User: The target is a SnoaL-like domain protein from Bacteroidota.

Target sequence: MLKIQKNNTPKKESITINNQNTMDLTKISNPTVKNAIEALQANDKNAWYAFFTDDVTFTDDGRTMNFKSFFDNAFNHKEKFLTIDQVDNDGKNITGNFYAGQWGTFKVFFNFHQQADGKFNRLDIGQAR

Starting nanobody, numbered sequentially: QVQLQESGGGSVQAGGSLTLSCAASGYTESLNYYGWFRQAPGKENEGVAAIDIKDGSTTYADSVKGRFTISRDNAKDTVYLRMNSLKPEDTAIYYCASDKQWFRYIEQYKYWGQGTQVTVSS

Computed backbone of the complex, before any changes:
């Protein structure tokens, strides 16, 4: 499927100025979560998917969605965190400002559910209060 | 097999209000989600508001939250965008989009209309 060429049109306030993965991730105490977020920030979808089980379950604002379909689009549109504001639950619950493509920036949560081998079998995301 | 027609656009001064309508016709029984997107001159498409017509849940971009309200009239197959406290930066062509699935990007929607212009002068 060919991508629409519009996403290559120059943008006036391009956030690509800060897309060089310069964000400080030191608040993320869980090393597997930190590495997964690094892959997301680097727009490296293959590295991102490698942290998850094949049957991972996924919700966005409580709405069950297809994990791969959601993130293929997120990576195609360079969605990523702009800040990491809070980290809870042993480094598995991440809150920050997130660039969500056509919908703009939201304060969001990413709540990772880690199984014994270290891989994530569930990810819940959504708008934070 | 589905057509969407936006209406209700126009010119208004900052602080004013407009209500946009999106009338759906054809085989609308398969549609579960409606979204409003907008495009200002020289900018990319921007999501504005969306509604899941099965449970009534809504989503708003932060830039319009508290000012815009999306709603649906099931009897008319029509979705509305009530826009209050309009600002010059709300100036754009507004598009209605619909599909059986939720999508974050307008180009993923199977059906979307021709757009209606909203112009907000300071």
């Amino acid at each position: 499927m060919l991508k629409i060429q519009k996403n290559n049109t120059p943008k006036k306030e391009s956030i690509t100025i800060n897309n060089q993965n310069t964000m400080d991730l030191t608040k993320i105490s869980n090393p597997t979560v930190k590495n997964a977020i690094e892959a997301l920030q680097a727009n490296d979808k293959n590295a991102w998917y490698a942290f998850f089980t094949d049957d991972v379950t996924f919700t966005d604002d409580g709405r069950t969605m297809n994990f791969k379909s959601f993130f293929d689009n997120a990576f195609n549109h360079k969605e990523k965190f702009l800040t990491i504001d809070q980290v809870d639950n042993d480094g598995k619950n991440i809150t920050g400002n997130f660039y969500a493509g056509q919908w703009g920036t939201f304060k969001v949560f990413f709540n990772f559910h880690q199984q014994a081998d270290g891989k994530f079998n569930r990810l819940d995301i959504g708008q934070a209060r | 097999q589905v057509q969407l027609q936006e209406s209700g656009g126009g010119s208004v001064q900052a602080g004013g209000s407009l209500t946009l309508s999106c009338a759906a016709s054809g085989y609308t029984e398969s549609l579960n989600y409606y979204g409003w997107f907008r495009q200002a001159p020289g900018k990319e498409n921007e999501g504005v508001a969306a509604i899941d017509i099965k449970d009534g849940s809504t989503t708003y971009a932060d830039s319009v939250k508290g000012r815009f309200t999306i709603s649906r009239d099931n009897a008319k197959d029509t979705v509305y965008l009530r826009m209050n406290s309009l600002k010059p930066e709300d100036t754009a062509i507004y598009y209605c989009a619909s599909d059986k699935q939720w999508f974050r990007y307008i180009e993923q929607y199977k059906y979307w209309g021709q757009g209606t212009q909203v112009t907000v002068s300071s």

Model: All structures and binding outcomes here are computer predictions, not measurements.

User: What does T59I+Y105E do?

Model: Predicted affinity is lower. In CDR2, Ile59 gives up threonine's packing on target Trp103. In CDR3, Glu105 still touches target His77 but loses tyrosine's contacts with Gly101 and Gln102 and its hydrogen bond to Glu79. Either mutation could be responsible.

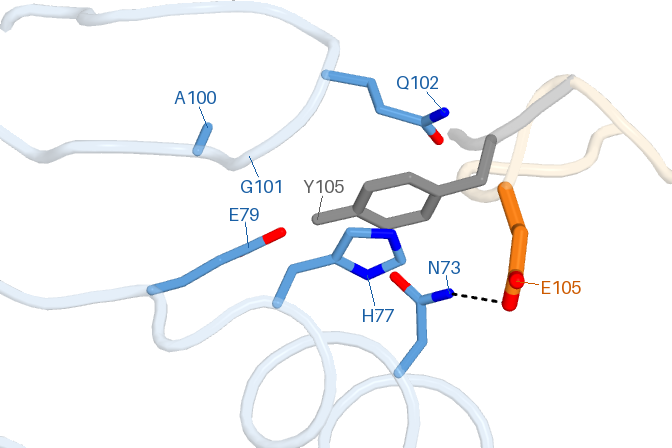
Y105E is shown with the old side chain gray, the new one orange, and target residues including His77 and Glu79 blue. Each close-up shows one of several predicted models, with close polar atoms joined by dashes; the discussion ignores those that don't recur across predictions.

User: And Y105H?

Model: This mutant is predicted to bind better and becomes the incumbent. His105 keeps the hydrogen bond to target Glu79 and now rests against helix residues Phe70, Asn73 and Ala74, where the smaller ring may fit better. Binder Arg104 switches its salt bridge from target Glu79 to Asp60.

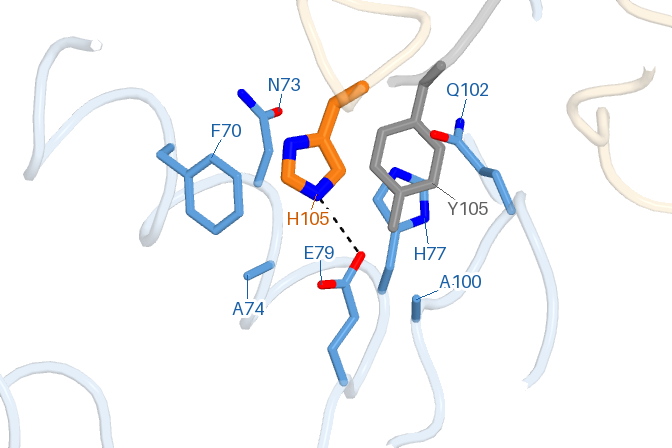
Y105H is shown beside target Phe70, Asn73, Ala74 and Glu79.

User: What about E107H+Q108H?

Model: The modelled interface deteriorates sharply. The incumbent's Glu107 and Gln108, in CDR3, hydrogen-bond to target His77 and Ser69 respectively. Histidines may fail to reproduce those bonds, but the mutant cannot be placed reliably enough to tell.

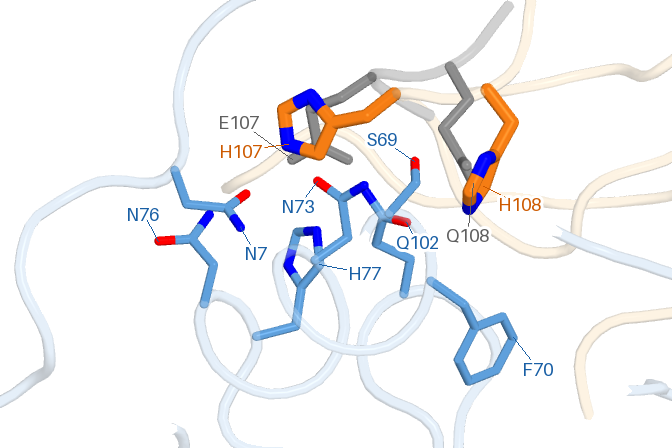
E107H+Q108H is overlaid on the earlier pose near target Ser69, Asn73 and His77.

User: How does R104E fare?

Model: It is predicted to be strongly deleterious, with no dependable binding geometry. Binder Arg104 forms salt bridges with target Asp60 and Asp61, so reversing its charge probably turns attraction into repulsion.

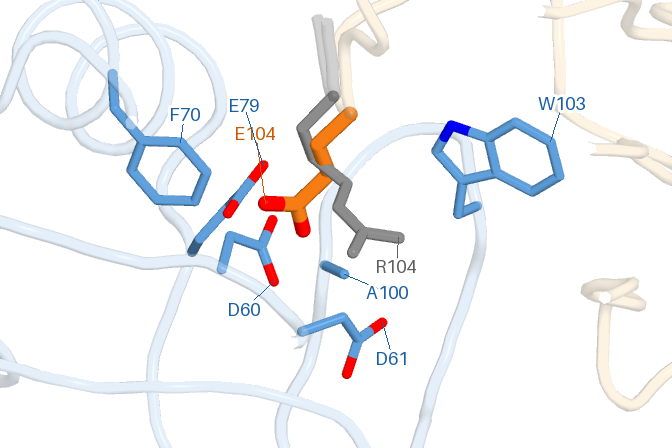
R104E is shown with target Asp60, Asp61, Phe70 and Glu79.

User: And D52S+Y109H?

Model: Predicted affinity is much lower, and the binder's placement is uncertain. Neutral serine cannot replace the salt bridge from CDR2's Asp52 to target Arg63. Binder Tyr109 has no consistent target contact, though its mutation may also matter.

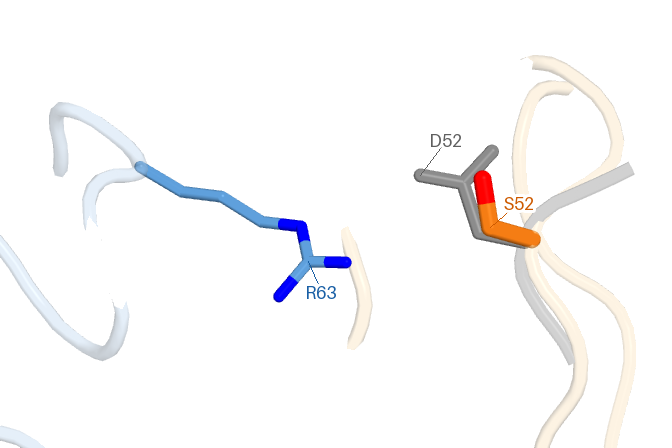
D52S is overlaid on the earlier pose beside target Arg63.

User: What happens with H105I+Y109E?

Model: The mutant is predicted to bind far more weakly, and its orientation is unresolved. Isoleucine cannot supply binder His105's hydrogen bond to target Glu79, a plausible cost that cannot be separated from the new charge at binder position 109.

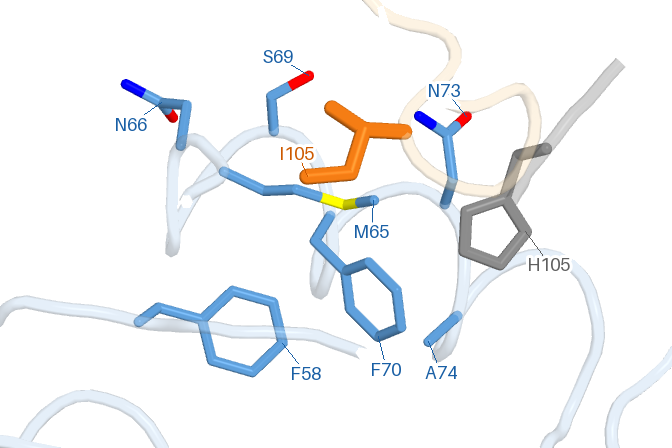
H105I is overlaid on the earlier pose near target Phe70, Asn73 and Ala74.

User: What about D52E+Q108R?

Model: It is predicted to bind much worse, without a trustworthy docked structure. Glutamate keeps binder Asp52's charge but may be too long to pair well with target Arg63, while arginine may disrupt binder Gln108's hydrogen bond to target Ser69.

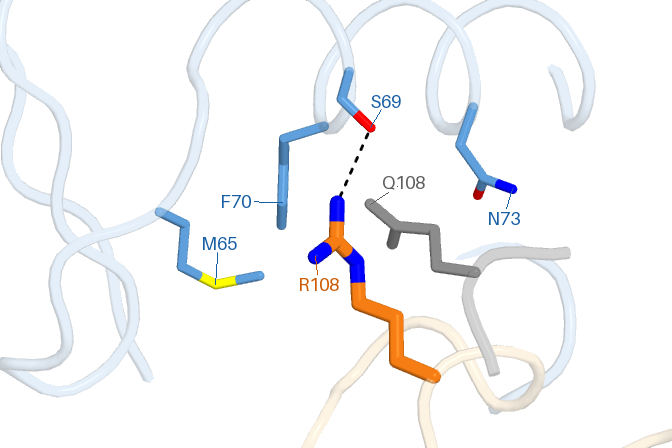
Q108R is shown with target Met65, Ser69, Phe70 and Asn73.

User: And S57Y+Q108E?

Model: The modelled interface improves, and both mutations join Y105H in the incumbent. In CDR2, Ser57 hydrogen-bonds to target Arg63, whereas the larger Tyr57 bonds to target Asp61 and lies against both residues. Binder Glu108 preserves the bond to target Ser69, and binder Thr59 gains one to target Gln127. The added packing may help, but neither mutation is tested alone.

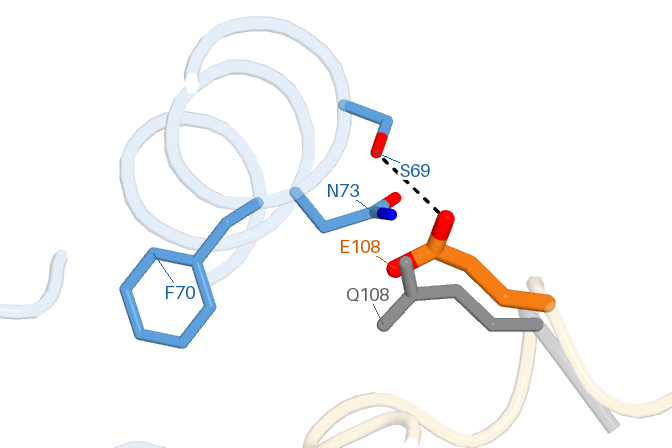
Q108E is shown beside target Ser69, Phe70 and Asn73.

User: What does R104E do in this background?

Model: Predicted affinity is again far lower. Binder Glu104 retains contact with target Phe70 and the backbone hydrogen bond to target Trp103, but loses both salt bridges and sits near the target's negative Asp60 and Glu79. This supports the inference that the site needs a positive charge.

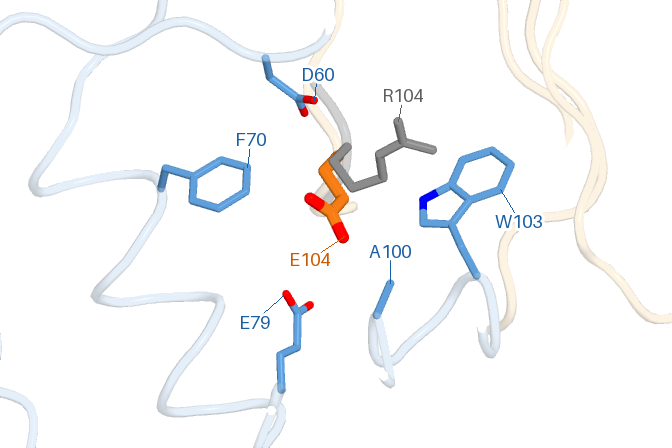
R104E is shown near target Asp60, Glu79 and Trp103, with the old binder overlaid on the new pose.

User: How about W102A?

Model: It is predicted to be beneficial and is carried forward. CDR3's Trp102 lies against target Arg63 and Met65, while alanine only grazes Met65. Binder Phe103 now reaches target Arg63, and framework Asn45 and Lys65 gain hydrogen bonds to target Gln102 and Gln127, although binder Ile106 loses its backbone bond to Gln102. Removing bulk may let the binder settle differently.

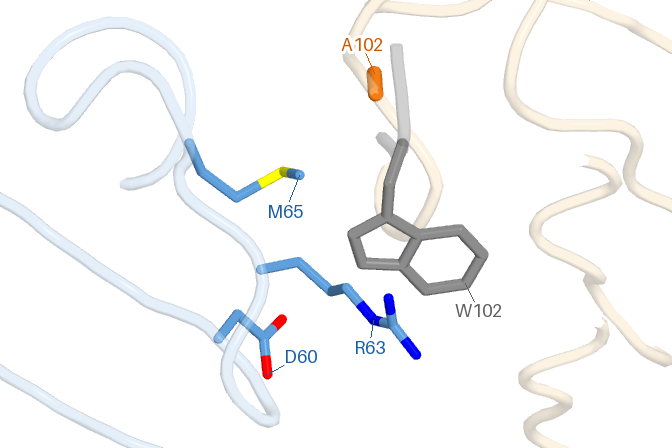
W102A is shown with target Asp60, Arg63 and Met65.

User: And T59I by itself?

Model: This mutant is predicted to bind more weakly. Binder position 59 trades its hydrogen bond to target Gln127 for packing on target Trp103, and binder Glu107 loses a bond to target Asn76. The hydrophobic contact apparently does not repay the lost polar ones.

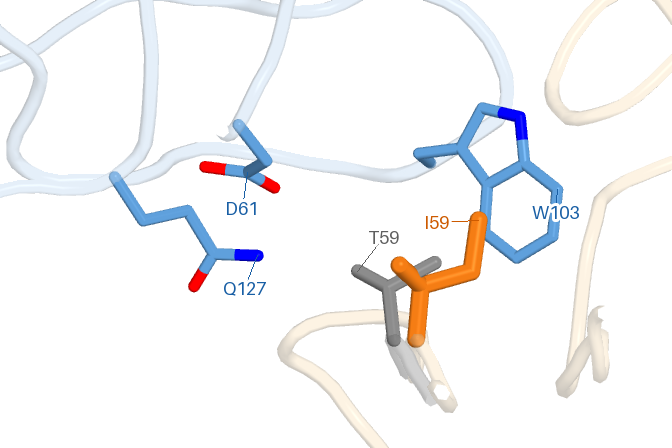
T59I is shown among target Asp61, Trp103 and Gln127.

User: What about Y33F+E108Q?

Model: The modelled interface deteriorates. In CDR1, Phe33 loses tyrosine's contact with target Met65. Binder Gln108 loses glutamate's hold on target Ser69, and binder Arg104 leaves target Phe70. Glutamine bonds to Ser69 in an earlier incumbent, so the loss may depend on its surroundings.

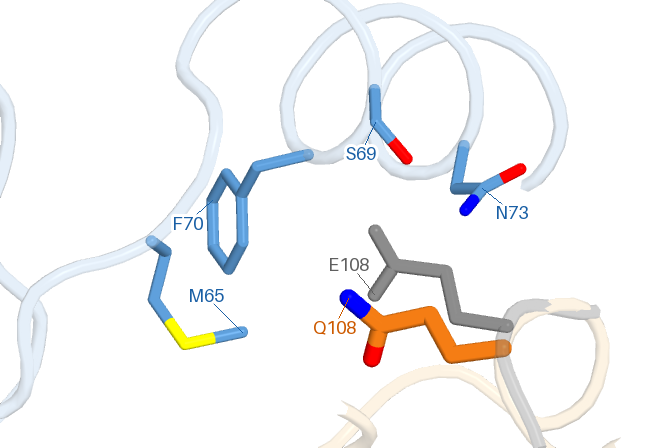
E108Q is shown near target Met65, Ser69 and Asn73.

User: How does Y57H+F103R fare?

Model: Predicted affinity is higher, making this the incumbent. Binder His57 still lies against target Asp61 and Arg63, without tyrosine's hydrogen bond. In CDR3, Arg103 merely brushes target Met65 and Ser69, where phenylalanine packs against Asp60, Arg63 and Met65. Binder Thr59, Ala102 and Arg104 gain packing on target Trp103, Arg63 and Met65 respectively, but other hydrogen bonds disappear, including Thr59's. The contacts do not clearly explain the gain.

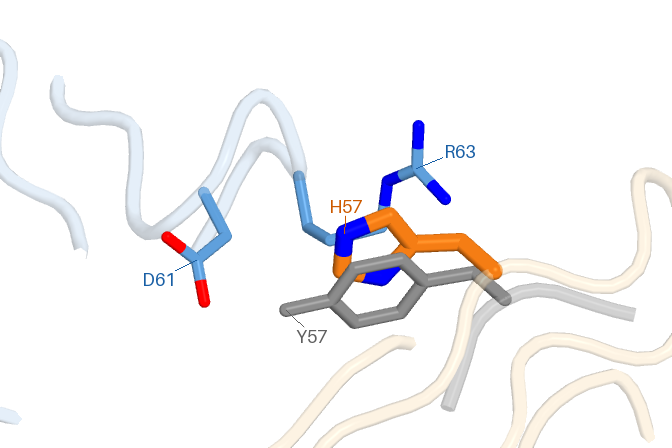
Y57H is shown beside target Asp61 and Arg63.

User: And I106Y?

Model: It is predicted to be neutral, so the incumbent stays. Either residue at this CDR3 position touches target Gln102 and hydrogen-bonds to it through the backbone, which probably explains the tolerance.

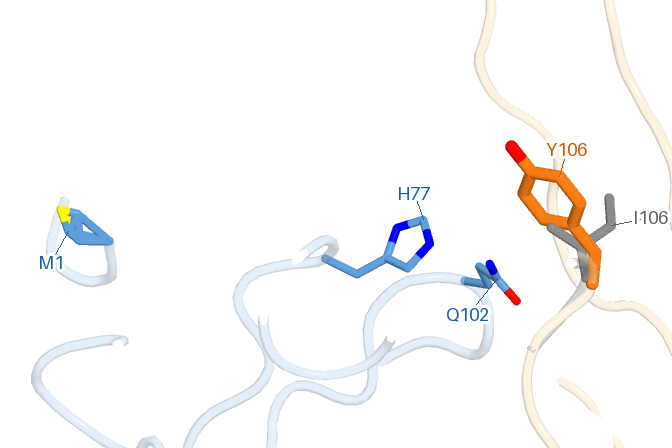
I106Y is shown with target Met1, His77 and Gln102.

User: What does A102P+I106L do?

Model: Predicted affinity is about the same, and neither mutation is kept. Binder Pro102 contacts target Arg63 and Met65 as alanine does. Binder Leu106 loses packing on target Gln102 but keeps the backbone bond, while binder His57 gains a hydrogen bond to target Arg63.

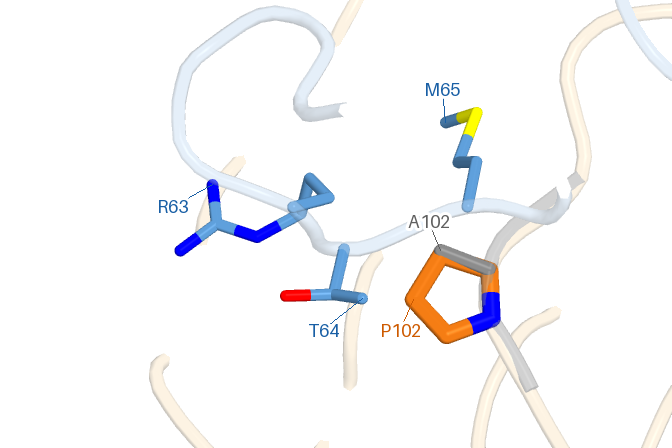
A102P is shown beside target Arg63, Thr64 and Met65.

User: Which design is best overall, and what does this target want?

Model: The best carries S57H+W102A+F103R+Y105H+Q108E. It is predicted to bind far more tightly than the start, with a confidently modelled interface.

Its sequence: QVQLQESGGGSVQAGGSLTLSCAASGYTESLNYYGWFRQAPGKENEGVAAIDIKDGHTTYADSVKGRFTISRDNAKDTVYLRMNSLKPEDTAIYYCASDKQARRHIEEYKYWGQGTQVTVSS

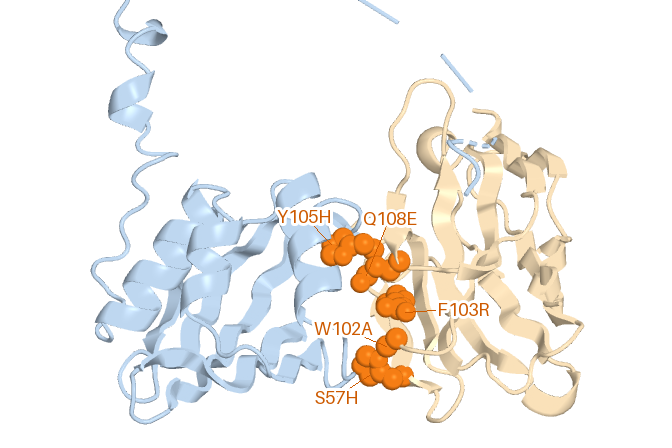
The final complex is shown with the target pale blue, the binder pale orange, and side chains that differ from the start as orange spheres.

The predictions most clearly favor two CDR3 residues: a positive Arg104 facing target Asp60 and Asp61, and His105, which packs against the target helix while hydrogen-bonding to Glu79. They also favor a small residue over tryptophan at binder position 102, and threonine over isoleucine at 59.

Paired mutations suggest, less firmly, keeping binder Asp52 opposite target Arg63, a ring at binder position 57 against target Asp61 and Arg63, and hydrogen-bonding glutamates at binder positions 107 and 108 for target His77 and Ser69. Framework Phe37 and Ala61 supply nonpolar packing on target Trp103, while binder Gly47 and Ile106 hold target Gln102 through backbone bonds, leaving some side-chain freedom at 106.

Above all, the predictions argue against a negative charge at binder position 104. They also disfavor the combinations that disturb the binder's polar contacts at 52, 105, 107 or 108.